The target is the bacterial protein Rep, possibly just one domain of it.

Target sequence: HNGSVYLLTLTFSHSPDQSLKSNLEGLKRAMKRFYETTRVQVIFKKLSVFHKIKGLEVTYGQNGWHPHHHVLLLAEHHDLRFKDYTSELTELWIKACIRSGLNAPTKPHALDLRNGSYADEFVS

Starting binder, a minibinder of 84 residues: QVLENFTVLGDLELMKALAKRLSTLSRKKQIKPLQEYEEKQNKAFDKLIKKAEEAGDPEEDREELIKFKKSSRKSHQNFIKKLQ

Co-folded model of the target and the binder:
Amino acid sequence: HNGSVYLLTLTFSHSPDQSLKSNLEGLKRAMKRFYETTRVQVIFKKLSVFHKIKGLEVTYGQNGWHPHHHVLLLAEHHDLRFKDYTSELTELWIKACIRSGLNAPTKPHALDLRNGSYADEFVS
Amino acid sequence: QVLENFTVLGDLELMKALAKRLSTLSRKKQIKPLQEYEEKQNKAFDKLIKKAEEAGDPEEDREELIKFKKSSRKSHQNFIKKLQ
């Protein structure tokens, strides 16, 4: 009974002038809104998700701190049609970003959902 | 559900490696990889906090990172307890 793992990646646009604190606070608010959304919870239940391991990747360069959110979704079994939810989850994430005061990400870059077994082939 | 795990610069590679191991293991056998990941995540948090301090970032930034670290550890420990 091996479980299934999905890798969910959530991004937002940032401005070079925003502090790490401001970006982290905004990201924290957006993540809270997103995961508390009833439809997101329903989708995760349909995917048999029973636990999330939430990660934060922070890059640091000429334009300052740039946080990204990655999460491992641990599921009881693999749903072969899990990608069917990508478009809906993308819209829900964009709404959460806007409501939280973050710059809206573009749809092609806002959200990615992959099989965790192939995560090492993912280009961030 | 709230933020459960929080990691730092370069953590994506740690998560990819963890995902690979977990996808082949039963829940009880996932305990050790999860414990190993928690240790690596804490070290990554400590590195990030130190780098923020060296860069002269405000104390508020470091305090927020510490909050994420503590929350992440609690979530990991609670989940591992459920698996035992």

Every structure and binding effect described here is a computer prediction, and none has been measured.

Predicted affinity for the target increases following S72Y, with the starting binder as reference. The serine, in the binder's third helix, makes no lasting contact, whereas tyrosine reaches target strand residues K54, G55 and L56. Glycine has no side chain, so a flat ring can probably lie close against the strand there. The binder's D11 also gains a backbone hydrogen bond with target L56, and its F68 meets target L24. This mutant becomes the current lead.

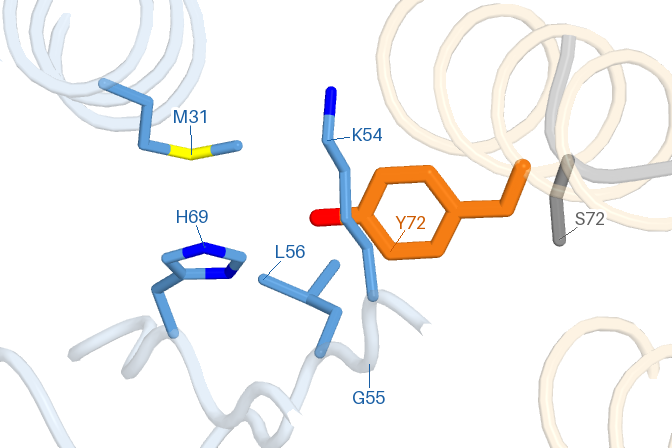
S72Y, with the old side chain in gray, the new one in orange, and target residues including K54, G55 and L56 in blue. These views use one predicted model apiece and draw its polar contacts as dashes; the description keeps to bonds found in a majority of the models.

What D11F produces is tighter predicted binding. The aspartate, in the first helix, lies against target G55 and hydrogen bonds to the backbone of target L56. Phenylalanine gives up that bonding but packs against both residues, while binder Q41 loses a hydrogen bond to the backbone of target K54. Covering this stretch with a nonpolar ring seems worth more than the lost bonds. D11F joins the current lead.

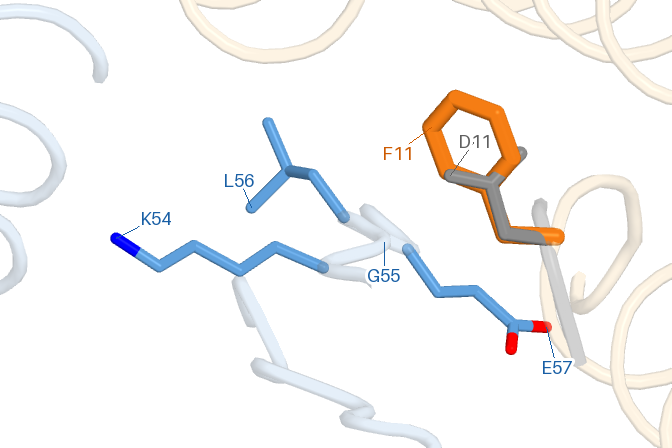
D11F beside target K54, G55, L56 and E57.

In the next mutant, L3A/F45Y/F68H renders the binder much less sticky in the model. Binder position 3 only grazes target Q62 either way, and position 45 keeps its contact with target L56. The visible loss is in the third helix, where F68 spans target L24, K28 and L56 but histidine retains only L24. A smaller, more polar ring may suit this patch poorly, though the mutations are not tested separately. All are discarded.

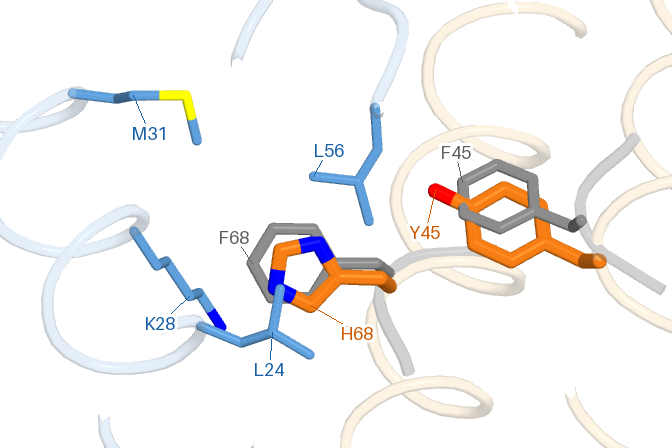
F68H and F45Y with target L24, K28, M31 and L56.

Following L18A, computed affinity decreases relative to the current lead. L18, in the binder's first helix, rests against target L72, and alanine is too short to hold that contact. The cost most likely comes from lost hydrophobic packing on the target's sheet, so leucine stays.

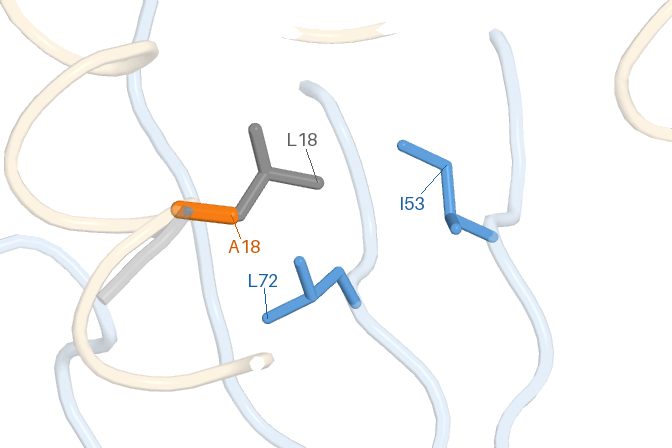
L18A near target I53 and L72.

F6Q/M15W/R27V produces far weaker predicted binding, and the model cannot place the binder reliably. In the current lead, F6 touches target Y60, M15 fits among target G55, H70, V71 and L72, and R27 lies against target F50 while forming a salt bridge with target E76. Rigid tryptophan may not fit where flexible methionine does, and valine cannot pair with a charge. Without a trustworthy structure these remain guesses, and the mutant is dropped.

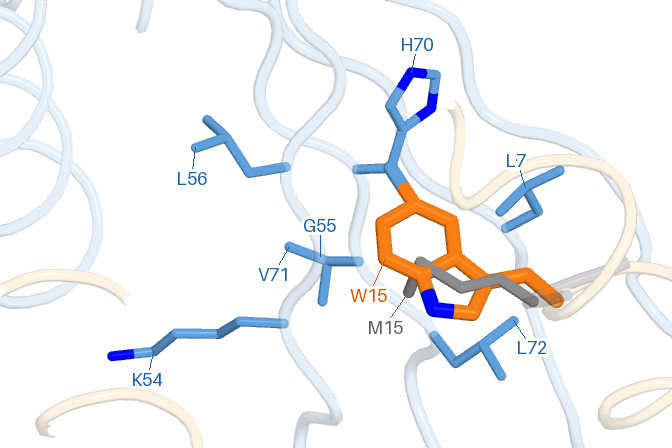
M15W among target residues including G55, H70, V71 and L72.

F6Y/S23Y/E60Q makes the binder less sticky, by prediction. Tyrosine at binder position 6 loses the contact with target Y60. At position 23, in the first helix, a hydrogen bond to target S117 gives way to simple packing. Position 60 hardly reaches target K21 in either form. Either loss could matter, and a new contact between binder K16 and target F122 does not compensate. The current lead stands.

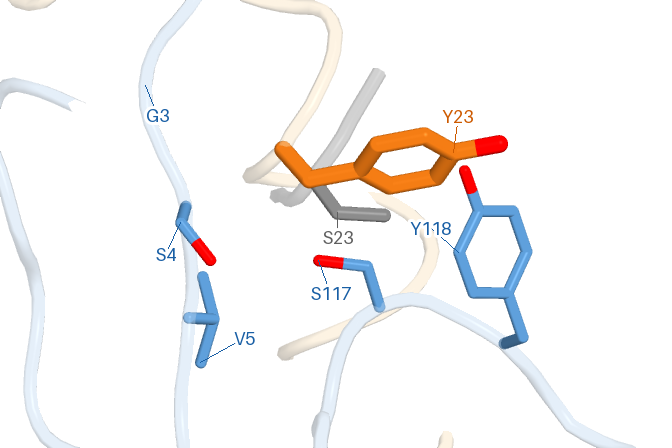
S23Y near target V5, S117 and Y118.

Modelled affinity falls sharply following L22Y/L34A/D61E, and no dependable pose emerges. In the current lead, L22 packs against target L74, L34 brushes target I53, and D61 touches target L20 and hydrogen bonds to the backbone of target K21. A bulkier ring could crowd the first site, and a longer acid could misplace the hydrogen bond, but the cause is unresolved. None is kept.

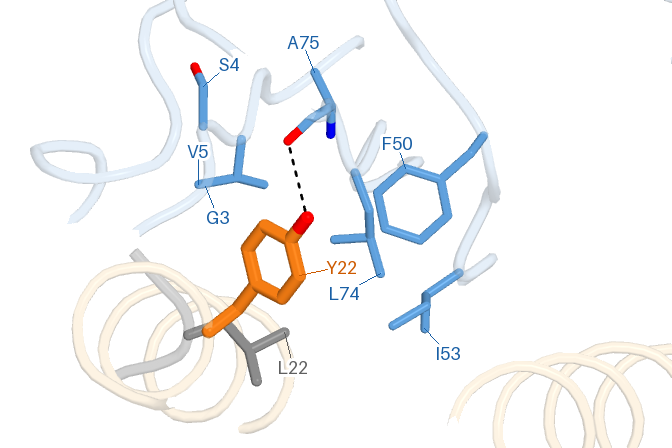
L22Y with target residues including F50, I53 and L74.

What L12K/R27Q/Q41H produces is much weaker computed binding. Binder position 12 still meets target H70, but now brings a charge to a spot that leucine filled. Glutamine at 27 keeps the contact with target F50 and loses the salt bridge to target E76, while position 41 stays marginal. The misplaced charge and the broken ion pair are both plausible causes. The mutant is set aside.

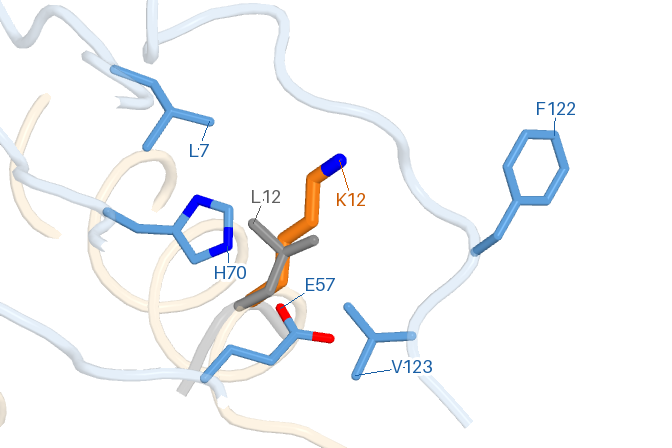
L12K near target L7, E57 and H70.

In the model, F11W/Y37I/F79A leaves the binder far less sticky. Tryptophan at 11 only skims target L56, and isoleucine at 37 loses the tyrosine's contact with target I53. Alanine at 79 touches target H51 and I53 but no longer covers target F50 and L74. Binder M15 and A19 also shed contacts, and gains elsewhere do not make up the difference. Several aromatic contacts erode together, so none can be singled out, and the current lead is retained.

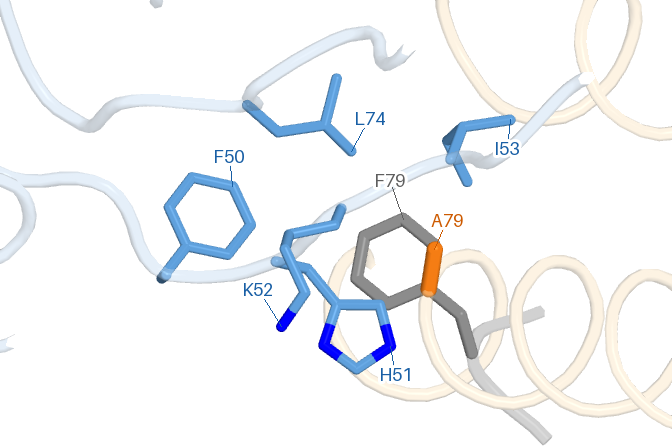
F79A with target F50, H51, I53 and L74.

Predicted affinity is essentially maintained following E4K. In the binder's N-terminal loop, glutamate has no steady partner and lysine merely grazes target Y60. Binder K16 picks up target L7, to no evident benefit. Charge appears to matter little at this peripheral position, and the mutation is not adopted here.

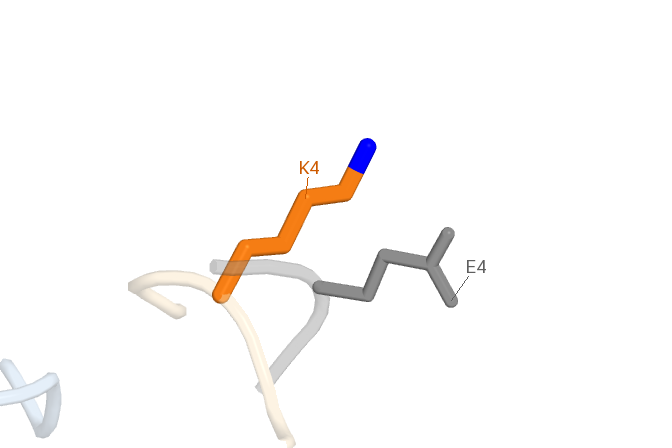
E4K, with no target residue close enough to be drawn.

A52D produces weaker predicted binding. A52, in the binder's second helix, packs against target W65, and aspartate loses this contact. A carboxylate prefers water to a nonpolar ring, which probably explains the decline. Binder L34 gains target I53 and binder Q41 regains its hydrogen bond to target K54, but alanine remains preferable and stays.

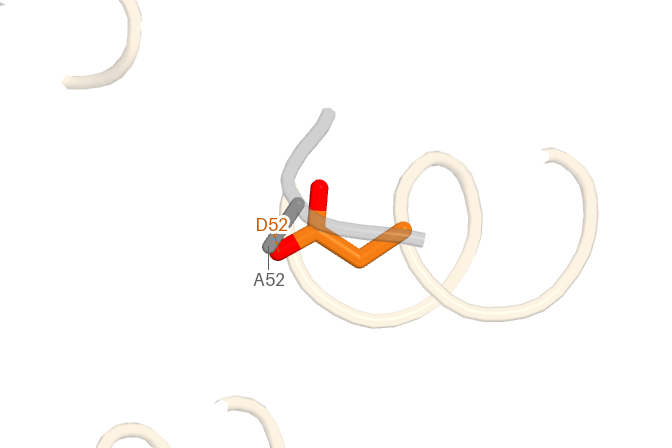
A52D, with the old binder laid onto the new pose and no target residue near enough to be drawn.

L12I renders the binder neither more nor less sticky in the model, to a good approximation. Isoleucine keeps the leucine's contact with target H70 and adds target L7. The two side chains match in size and hydrophobicity, and this first-helix site seems to accept either shape. The current lead keeps leucine.

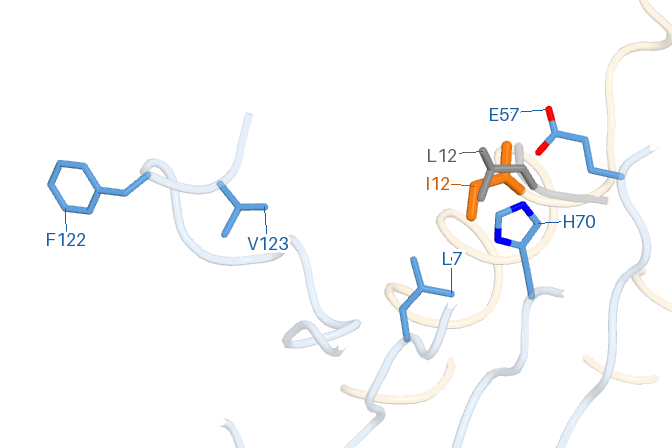
L12I beside target L7, E57 and H70.

With the current lead as reference, computed affinity is about the same following L48F. Leucine in the binder's second helix packs against target V58, whereas phenylalanine meets target W65, and binder L18 gains target I53. One nonpolar contact apparently substitutes for another, so the mutation is not carried forward.

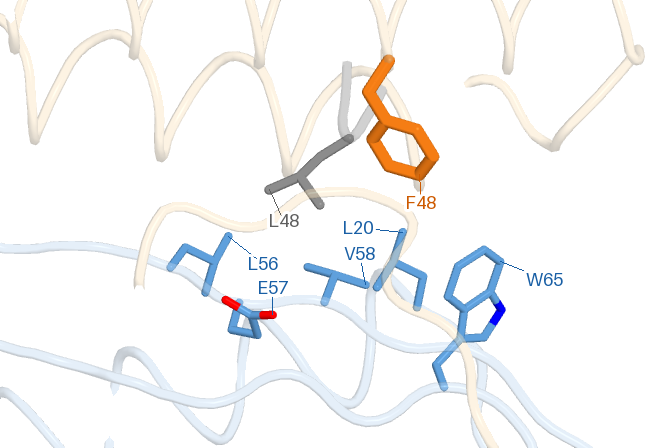
L48F near target V58 and W65.

What F11L/R27M/L48N produces is weaker modelled binding. Leucine at 11 preserves the packing on target G55 and L56 and restores a backbone hydrogen bond with L56. Methionine at 27 still touches target F50 but cannot form the salt bridge with target E76, and polar asparagine at 48 loses target V58. Binder F68 also loses target K28. Positions 27 and 48 are the likelier sources of the decline, and the mutant is discarded.

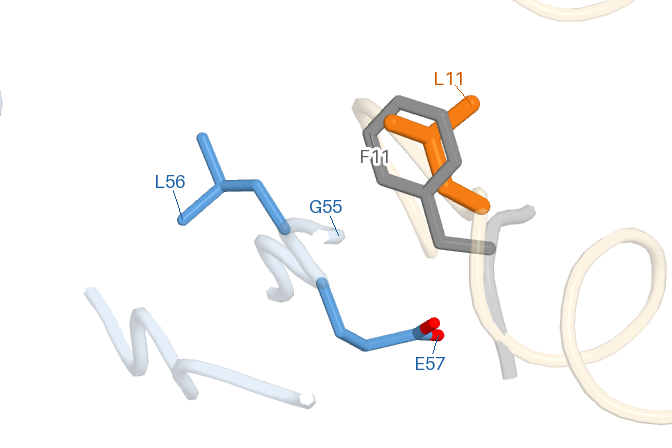
F11L with target G55, L56 and E57.

Q41Y/A52N/Y72D is predicted to make the binder less sticky, and its pose shifts. Asparagine at 52 hydrogen bonds to the backbone of target V58 and Y60 and packs against target T59, Y60 and W65, while tyrosine at 41 only brushes the target. Aspartate at 72, however, gives up the ring's packing across target K54, G55 and L56, and binder F11, D61 and E64 lose contacts too. The new bonds seem not to repay these losses. The current lead is unchanged.

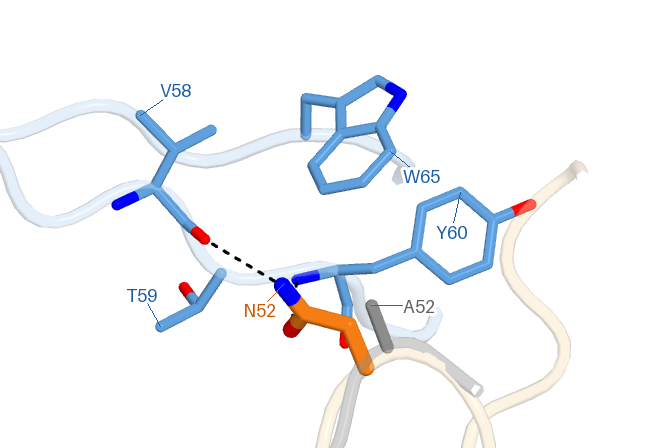
A52N with target V58, T59, Y60 and W65, the old binder laid onto the new pose.

Following L22A/A52E/Y72D, predicted affinity drops steeply, and the binder's placement becomes uncertain. The mutations shorten the leucine that meets target L74 and put acids in place of the residues packed against target W65 and G55. Earlier mutants with an acid at binder position 52 or 72 also fare worse in the model, but individual contributions cannot be read here. The mutant is dropped.

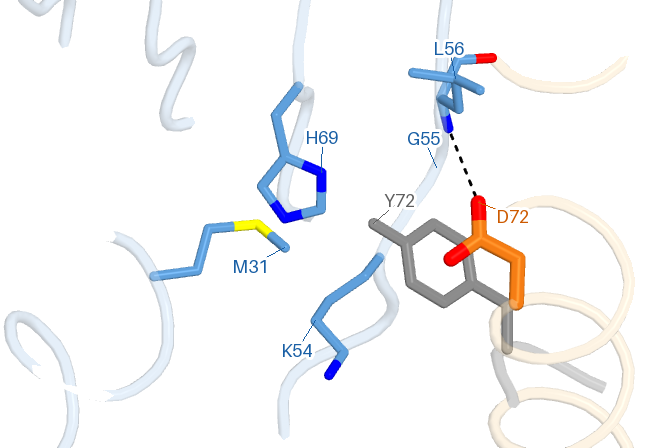
Y72D near target K54, G55 and L56.

V8G/L14V/S75E produces tighter computed binding. In the binder's third helix, S75 hardly reaches the target, whereas glutamate forms a salt bridge with target K54. Position 14 makes no steady contact either way, and position 8 stays marginal. Glycine may let the N-terminal loop resettle, since binder N5 gains target E57 and T59 and binder F6 gains target W65, although binder F11 and M15 lose some packing. The salt bridge is an attractive explanation, but it is not isolated. All three mutations enter the current lead.

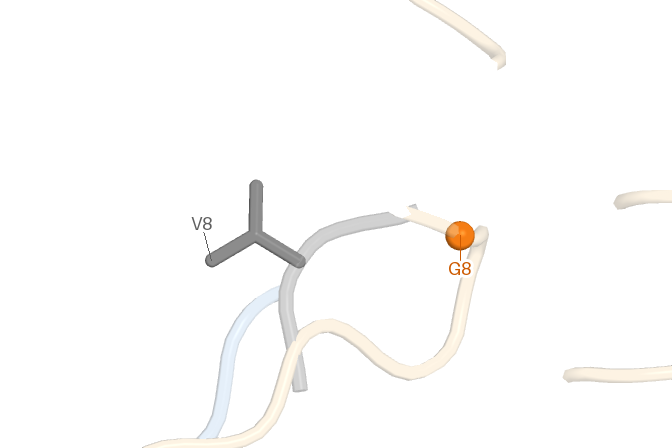
V8G, with the old binder laid onto the new pose and no target residue within drawing range.

In the model, E4K/K51Y/A55I renders the binder stickier. K51 and A55, in the second helix, have no steady contacts, whereas tyrosine and isoleucine both pack against target Y60 and W65. Binder L48 also gains W65. Position 4 loses a backbone hydrogen bond with target Y60, and binder N5 loses its recent contacts. Since E4K alone changed little in an earlier lead, the gain probably comes from covering the target's aromatic pair. This mutant becomes the current lead.

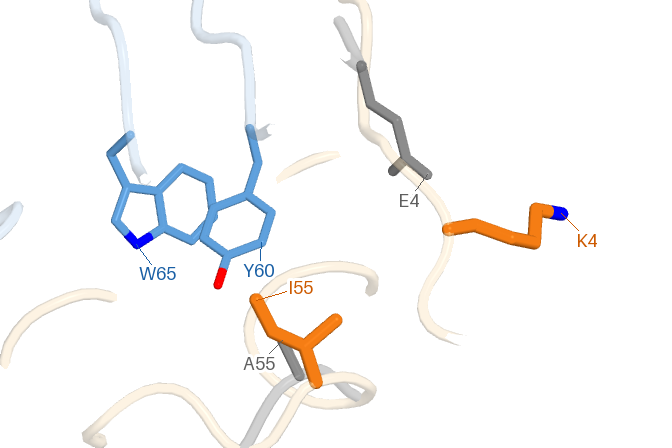
A55I and E4K with target Y60 and W65.

The best design overall therefore carries E4K/V8G/D11F/L14V/K51Y/A55I/S72Y/S75E. It is predicted to bind far better than the starting binder, with a confidently modelled interface.

Final binder: QVLKNFTGLGFLEVMKALAKRLSTLSRKKQIKPLQEYEEKQNKAFDKLIKYAEEIGDPEEDREELIKFKKSYRKEHQNFIKKLQ

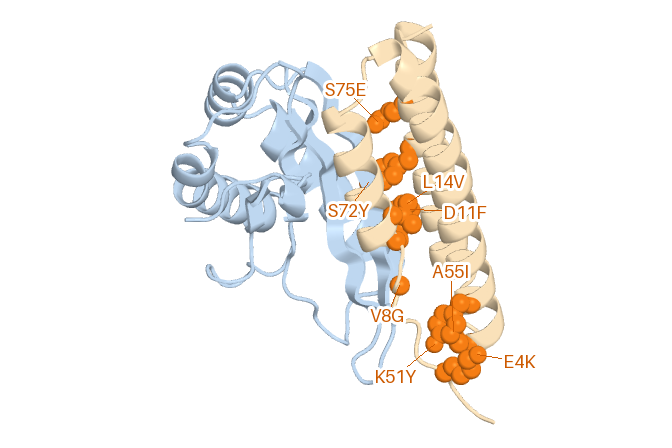
The final complex, with the target in pale blue, the binder in pale orange, and side chains that differ from the start as orange spheres.

For this target, the predictions favor broad nonpolar coverage of its strands. The clearest evidence, from single mutations, supports binder Y72 and F11 around target G55, L18 against target L72, and alanine over aspartate at 52 beside target W65. Large hydrophobic residues at binder positions 51 and 55 appear to extend that coverage over target Y60 and W65. Position 12 accepts leucine or isoleucine, and position 48 leucine or phenylalanine. Binder M15, L22, Y37, F68 and F79 also look worth keeping, although they are tested only in combinations.

The favored polar residues have specific partners: binder R27 with target E76, binder E75 with target K54, binder S23 with target S117, and binder D61 with the backbone of target K21. Their support likewise comes from combined mutations. The predictions argue against shortening packed hydrophobic side chains, putting charges at nonpolar contacts and giving up the salt bridge at binder position 27. Extra bulk looks most useful where a side chain does not yet reach the target, and risky where it already fits.